# A nanobody against Immunity protein 50

Our starting design is a nanobody that sits against the strands of its target, Immunity protein 50 from Enterobacterales.

Here is the target: MDSSDKMIFWNELDGAALLNRVFSEPVKISHVELFDFSVNRNGPSVIVSFDLIDQLPDKAPPKWGEFNRCRCGINCGGVDELEINGISTRLNALVIISSIDGTNYVRFLSEKFKLSLKCKHIQFMGPSVYLDG

And here is the starting binder: EVQLVESGGGLVQPGGSLRLSCVGSGRSFSDTYPGWYRQAPGQEPEFLARILDDDNLVYADSVKGRFTISRDLAKSTVYLQMDYLKPEDTAVYYCNALFRTSIDDAWGQGTQVTVSS

Predicted structure:
């Protein structure tokens, strides 16, 4: 069994075409600042949105203007296990994604918050940029 | 199924060092992301360190430069080397292992570290 199925870069996910165009180097999956998550029972799906920490597009089109934040997300589809512990208003969380035999295991972990899920599909969302003053 | 047993805790003076060990039984740590947490009485648990890969170690800012996580896969053991210990490091230290193929994790029972003169 190949146990090295941990995803290293956000760029490995489906839906990362724009990410690939606006960053010159692959974007490592590590810590993020959580913004929001939502659970849709009818998918079933879980969407998590977050800002990258200390990583901004270095090949952004001029029309994006001035920015100091980069918002991304993942849409996890076909969710059949989900655990959420804790809630906080501002969270730096470590992200771990592993994929084996067509199944994905996604974790967002901080001192005060843990989100863990098992899903069939992950779609990367974004990036988008904004200015936080 | 993995059971985790911590050892190496104890009483140490400020500025001293301890090395904690966590032995896993049932399965090797190669199928997990092992890590360490601590909890002082009346406080929330605090993340300290985790191994994602041999080349990818994660540390909390509060312990960077003083604590070092490592592992020996052949012995199914993860270590936490703690140097320059301070009274604020007094806590129960827990080994944790996240499974690669499950949303579950495993926890040890903890080992007490007390830093006091």
């Amino acid at each position: 069994m190949d146990s090295s199925d941990k995803m290293i870069f956000w760029n490995e996910l489906d839906g990362a075409a724009l990410l690939n165009r606006v960053f010159s180097e692959p974007v490592k999956i590590s810590h993020v600042e959580l913004f929001d998550f939502s659970v849709n029972r009818n998918g079933p799906s879980v969407i998590v949105s977050f800002d990258l920490i200390d990583q901004l597009p270095d090949k952004a089109p001029p029309k994006w203007g001035e920015f100091n934040r980069c918002r991304c997300g993942i849409n996890c589809g076909g969710v059949d296990e989900l655990e959420i512990n804790g809630i906080s208003t501002r969270l730096n969380a470590l992200v771990i994604i592993s994929s084996i035999d067509g199944t994905n295991y996604v974790r967002f972990l901080s001192e005060k918050f843990k989100l863990s899920l098992k899903c069939k599909h992950i779609q990367f969302m974004g990036p988008s940029v904004y200015l936080d003053g | 199924e993995v059971q985790l047993v911590e050892s190496g805790g104890g009483l140490v003076q400020p500025g001293g060092s301890l090395r904690l060990s966590c032995v896993g039984s049932g399965r090797s740590f190669s199928d997990t992301y092992p890590g360490w947490y601590r909890q002082a009485p009346g406080q929330e648990p605090e993340f300290l360190a985790r191994i994602l890969d041999d080349d990818n170690l994660v540390y909390a800012d509060s312990v960077k430069g003083r604590f070092t996580i490592s592992r020996d896969l052949a012995k199914s053991t993860v270590y936490l080397q703690m140097d320059y210990l301070k009274p604020e490091d007094t806590a129960v230290y827990y080994c944790n292992a996240l499974f690669r193929t499950s949303i579950d994790d495993a926890w040890g029972q903890g080992t007490q570290v007390t830093v006091s003169s």

Every structure and effect we discuss comes from computational prediction, not measurement. Numbering runs sequentially along each chain, with no antibody scheme.

The binder's CDR3 forms backbone hydrogen bonds with target Ser98, Tyr105 and Arg107, and its Ile103 rests among target Glu81, Glu83 and Ser116 through Lys118. Meanwhile, CDR1 and CDR2 cover a patch made of the target's Lys6, Leu94 and Ile96.

## CDR1 and CDR3 along the strands

We begin in CDR1, with leucine in place of Tyr33. The predicted verdict is an impaired binder. Tyrosine lies against target Lys6 and Ile96, whereas leucine reaches only Ile96. The broad ring probably spans this patch better, and the starting design remains the current lead.

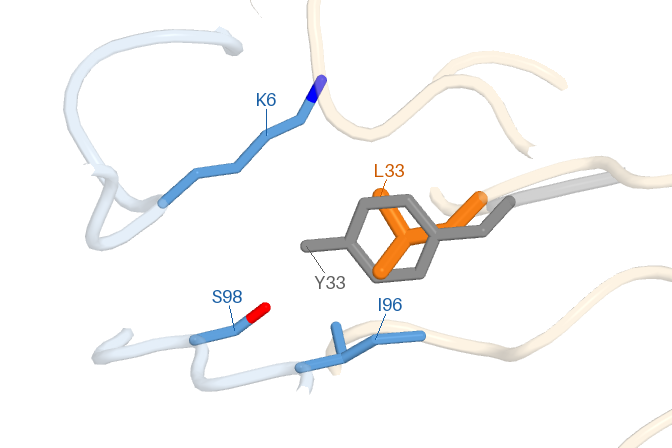
Leucine in place of binder Tyr33 is shown near Lys6, Ile96 and Ser98, with the old side chain gray, the new one orange and these target residues blue. Only one of the repeated predictions is pictured each time, with dashes for its possible hydrogen bonds; the text goes by what most predictions agree on, which may be fewer bonds.

In CDR3, the mutant with asparagine in place of Asp105 is predicted to perform worse than the current lead. Aspartate forms a salt bridge with target Lys114. Asparagine, similar in size but neutral, finds no lasting partner, and binder Ile103 loses touch with target Lys118. The charge seems to be what matters here.

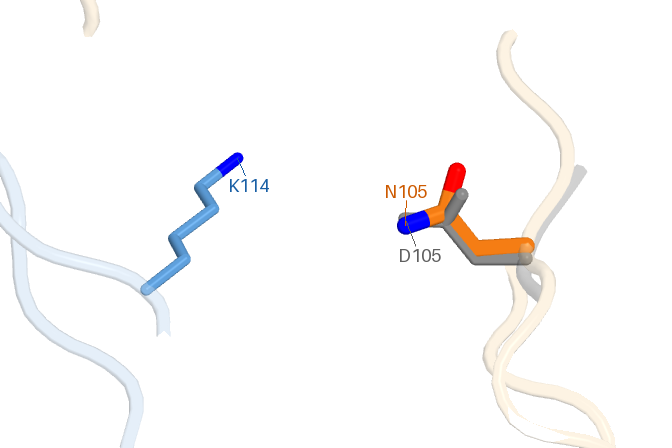
Asparagine in place of binder Asp105 is shown with target Lys114.

Engineered into the same loop, tyrosine in place of Thr101 tightens predicted binding. Like threonine, it touches target Ile100 and makes a backbone hydrogen bond to Tyr105. It also lies against target Asp5, Ser98 and Tyr105 and hydrogen bonds to Asp5. That wider coverage plausibly outweighs a lost contact between binder Ile103 and target Lys118. We carry Tyr101 forward.

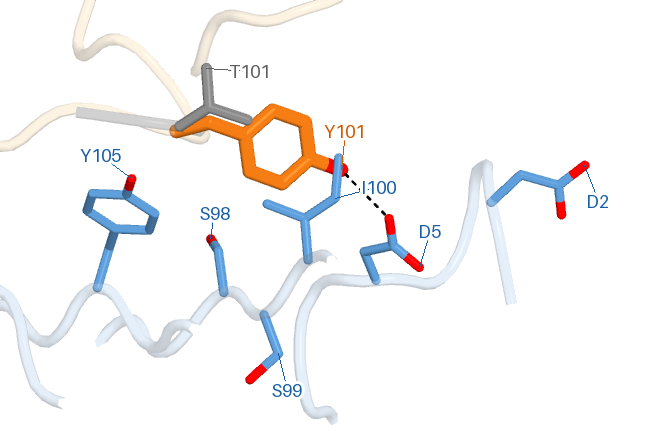
Tyrosine in place of binder Thr101 appears with target Asp5, Ser98, Ile100 and Tyr105.

Next door, isoleucine in place of Ser102 produces far looser predicted binding than the current lead. Serine makes a backbone hydrogen bond to target Arg107, but the mutant cannot be placed reliably, so we have no new contacts to read. A bulky, branched side chain may simply not fit. Serine stays.

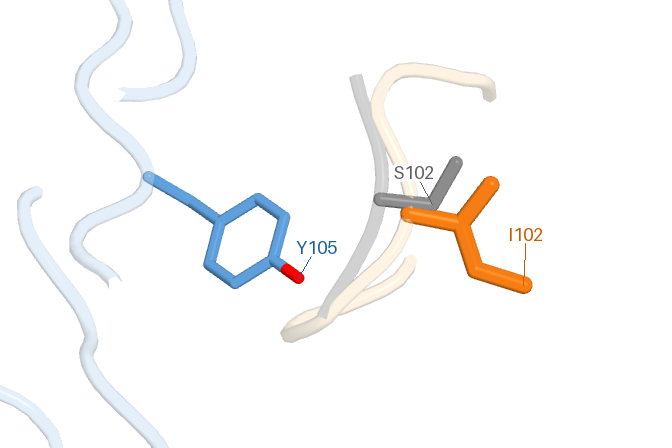
Isoleucine in place of binder Ser102 is drawn with target Tyr105.

## The surface around the target's Lys6

Now take aspartate in place of Asn56, in CDR2: a predicted improvement on the current lead. Asparagine only grazes target Lys6 and Lys28, while aspartate forms salt bridges with both. An acid of nearly the same shape appears well suited to these two loop lysines. Elsewhere, binder Phe47 settles against target Glu111 and binder Asp53 against Lys6, though binder Asp104 sits near the like-charged target Glu83. Asp56 joins the current lead.

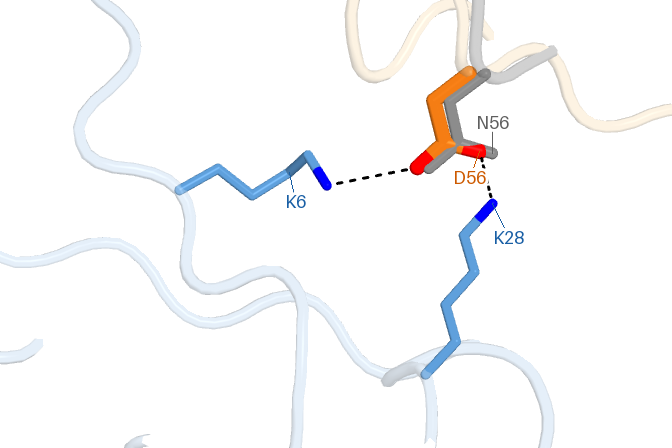
Aspartate in place of binder Asn56 is shown with target Lys6 and Lys28.

For threonine in place of Leu52, also in CDR2, the computed verdict is a weaker binder. Leucine touches target Lys6, Leu94 and Ile96; threonine keeps only Ile96. Among other shifts, binder Tyr33 loses Lys6 too. The shorter, more polar side chain likely leaves this hydrophobic patch underfilled, so we keep leucine.

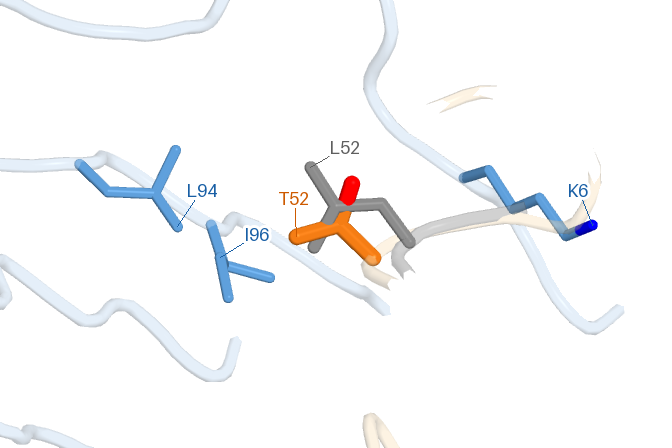
Threonine in place of binder Leu52 appears with target Lys6, Leu94 and Ile96.

The mutant with tyrosine in place of Arg100, in CDR3, performs worse than the current lead in the prediction. Arginine only skims target Asp5, Lys6, Ser98 and Tyr105. Tyrosine leans on target Met1 and makes a backbone hydrogen bond to Ser98, but binder Tyr33 loses its own bond to Ser98, and binder Phe47 leaves target Glu111. Contact with a chain end, often a mobile region, may be poor compensation.

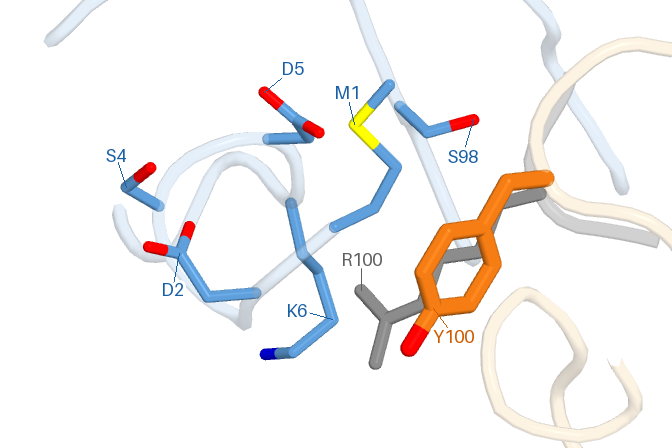
Tyrosine in place of binder Arg100 is drawn with target Met1, Asp5, Lys6 and Ser98.

Built into CDR2, threonine in place of Arg50 loosens modelled binding. A faint contact with target Ile96 gives way to an equally faint one with Leu94. The binder's framework rearranges and adds contacts around target Glu111, while binder Asp53 stops resting against target Lys6. These contacts do not clearly explain the decline.

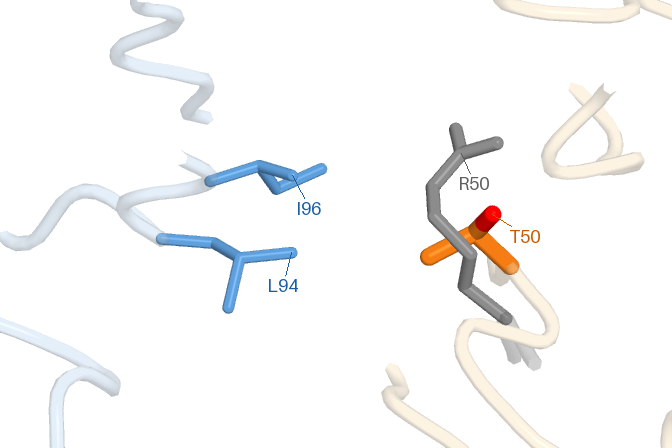
Threonine in place of binder Arg50 is shown with target Leu94 and Ile96.

Glutamate in place of Leu52, compared with the current lead, produces far looser predicted binding. It still touches target Lys6 and Leu94 and even forms a salt bridge with Lys6, but it gives up Ile96. Binder Asp53 loses its own bridge to Lys6, and binder Phe47 parts from target Glu111. Taken with the threonine mutant, this suggests that the position needs nonpolar bulk across the whole patch.

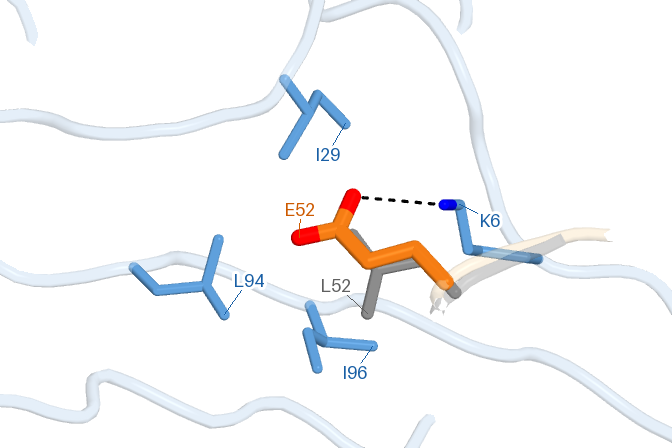
Glutamate in place of binder Leu52 appears with target Lys6, Ile29, Leu94 and Ile96.

## Across the three binding loops

Consider two CDR3 replacements together, leucine in place of Phe99 and threonine in place of Tyr101: a predicted regression from the current lead. Position 99 keeps its backbone hydrogen bond to target Arg107. Position 101 keeps its backbone bond and its contact with target Ile100, but loses Asp5 and the packing against Tyr105. Undoing the earlier tyrosine gain is a likely cause, though we cannot separate out the leucine's share.

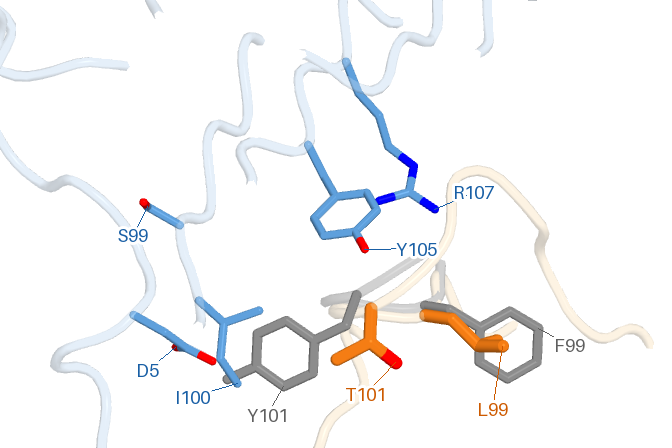
Leucine in place of binder Phe99 and threonine in place of Tyr101 are shown with target Asp5, Ile100, Tyr105 and Arg107.

With arginine in place of Asp54, in CDR2, the predicted verdict is an equivalent binder. Neither residue has a persistent contact with the target, which may be why reversing the charge is tolerated, even though binder Asp53 loses its salt bridge to target Lys6. The current lead keeps aspartate.

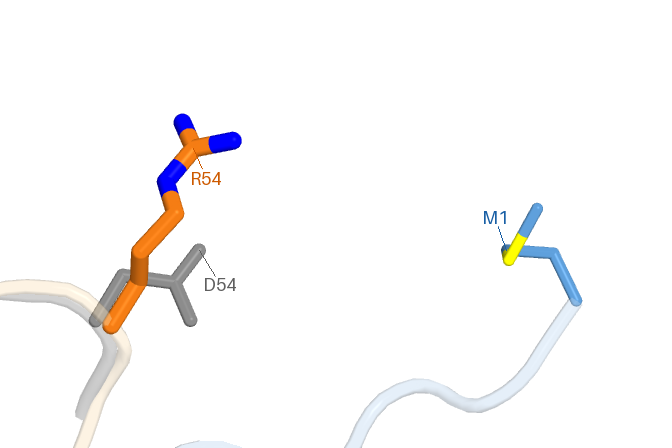
Arginine in place of binder Asp54 is drawn with target Met1.

The mutant with glycine in place of Arg50 is expected to perform worse than the current lead. The light touch on target Ile96 disappears, as do binder Phe47's contacts with target Glu111. Both replacements at position 50 disturb the original hydrogen bond between Phe47 and Glu111, so arginine may help indirectly, by holding its neighbours in position.

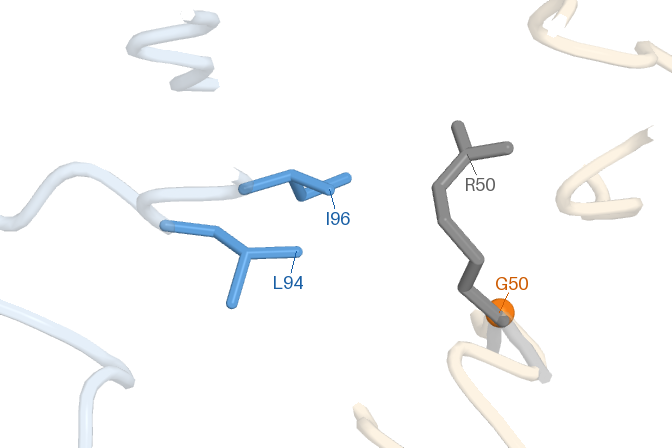
Glycine in place of binder Arg50 appears with target Leu94 and Ile96.

Introduced into CDR1, arginine in place of Tyr33 greatly loosens predicted binding. In the current lead, tyrosine rests on target Lys6 and Ile96 and hydrogen bonds to Ser98. With arginine, no trustworthy arrangement of the complex emerges. As with leucine, losing the ring probably hurts, and a positive charge beside Lys6 may add to the cost.

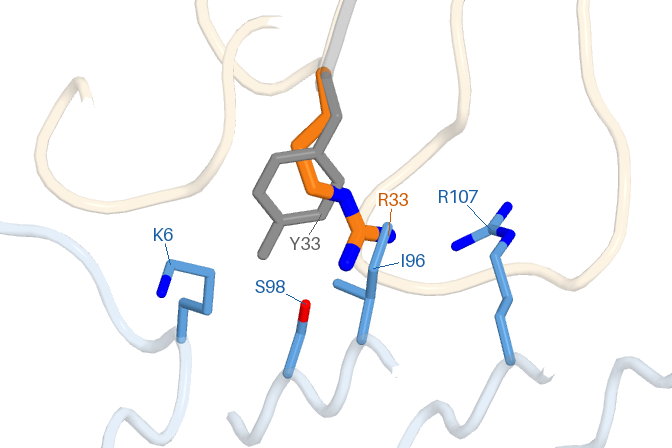
Arginine in place of binder Tyr33 is laid onto the earlier design's pose, with target Lys6, Ile96, Ser98 and Arg107.

## Around the target's Arg107 and Lys114

Serine in place of Arg100, together with glutamate in place of Asp105, produces tighter predicted binding than the current lead. In CDR3, arginine's glancing contacts give way to a backbone hydrogen bond with target Ser98, and glutamate preserves the salt bridge to Lys114. Binder Ile103 gains a backbone hydrogen bond to target Arg107, although binder Tyr33, Phe47 and Asp53 each give up a contact.

Tyrosine at position 100 also makes the Ser98 bond yet fares worse, so that bond alone is not the explanation. Perhaps a small residue and a longer acid let the loop seat better. We cannot credit either individually, and both go forward.

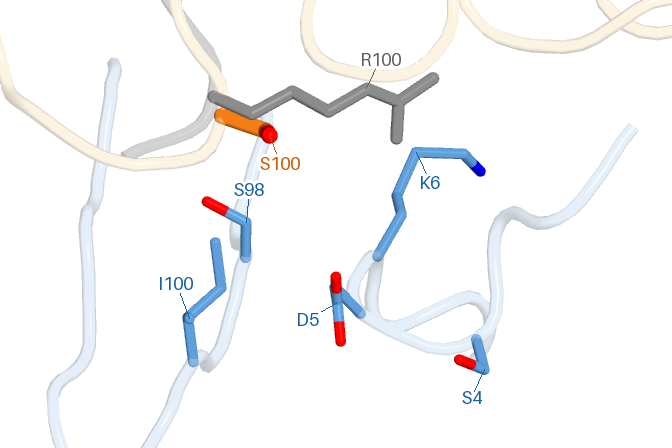
Serine in place of binder Arg100 is shown with target Asp5, Lys6, Ser98 and Ile100.

Next come leucine in place of Val58, in CDR2, and glutamate in place of Leu98, in CDR3: a large predicted regression. Position 58 moves from target Leu94 to Ser110, while position 98 trades packing against target Arg107 for salt bridges with Arg107 and Lys114. The whole binder shifts, and its Tyr33 and Asp56 lose their respective packing and salt bridge with target Lys6. The new charge pairs apparently cannot repay that displacement, for which either replacement could be responsible.

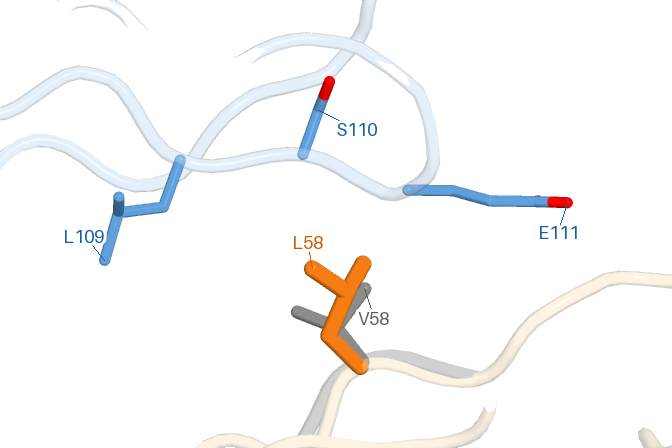
Leucine in place of binder Val58 appears with target Leu109, Ser110 and Glu111, with the old binder laid onto the new pose.

For valine in place of Asp104, in CDR3, the computed verdict is a severely impaired binder. Aspartate sits near the like charge of target Glu83, but it also makes a backbone hydrogen bond to Arg107. Valine yields no dependable placement. The acid may support the loop's shape or suit the nearby arginine, so an apparent repulsion need not be safe to remove.

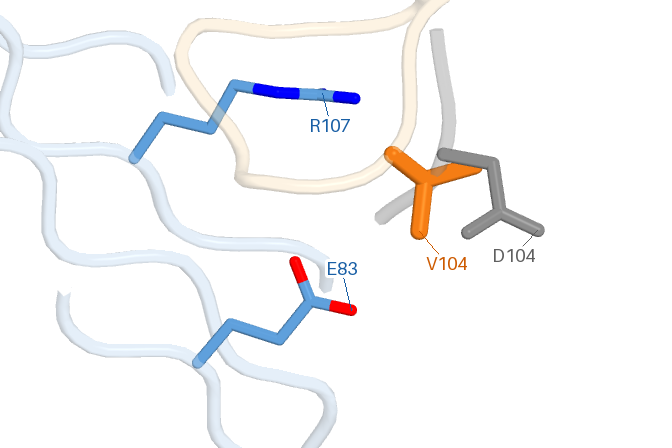
Valine in place of binder Asp104 is laid onto the earlier design's pose, with target Glu83 and Arg107.

The mutant with valine in place of Asp54 and aspartate in place of Phe99 is predicted to perform far worse than the current lead. Position 54 still has no steady partner, position 99 keeps its backbone bond to target Arg107, and binder Tyr101 even gains contacts with target Asp5 and Ile100. None of this explains the drop. Phenylalanine may stabilize CDR3 from within, but neither replacement is tested alone.

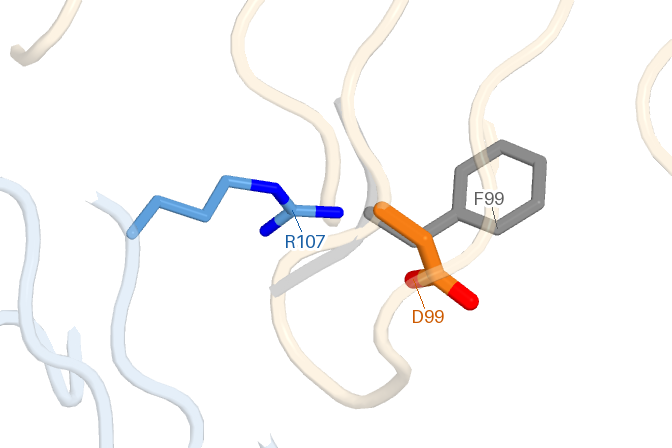
Aspartate in place of binder Phe99 is drawn with target Arg107.

## The interface as a whole

The best design carries aspartate in place of Asn56, serine in place of Arg100, tyrosine in place of Thr101 and glutamate in place of Asp105. It is predicted to bind far better than the start, with a confidently modelled interface.

Here is its sequence: EVQLVESGGGLVQPGGSLRLSCVGSGRSFSDTYPGWYRQAPGQEPEFLARILDDDDLVYADSVKGRFTISRDLAKSTVYLQMDYLKPEDTAVYYCNALFSYSIDEAWGQGTQVTVSS

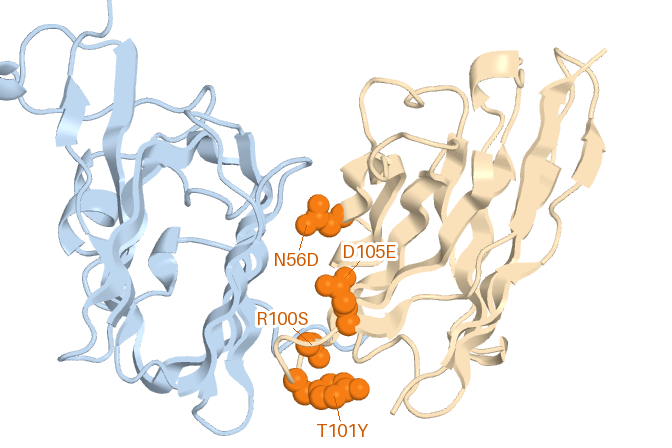
The whole final complex shows the target in pale blue and the binder in pale orange, with side chains that differ from the start as orange spheres.

So what does this target want? The predictions favor a CDR3 held by backbone hydrogen bonds to target Ser98, Tyr105 and Arg107, with binder Ile103 nestled against the strands. In that loop they favor tyrosine at 101, serine at 102, aspartate at 104 and an acid at 105 facing target Lys114, with Ser100 and Glu105 supported as a pair.

Over the target's Lys6, Leu94 and Ile96, they favor an aromatic ring at binder position 33 and a nonpolar leucine at 52. An acid suits position 56, where it reaches both target Lys6 and Lys28. Binder Arg50 appears worth keeping despite its scant contact, as do Val58, Leu98 and Phe99, though the evidence for those three comes only from double mutants.

The predictions discourage charge at binder positions 33 and 52, branched hydrophobic residues at 102 and 104, and a neutral amide at 105. They favor a new salt bridge where it leaves the existing packing and pose intact.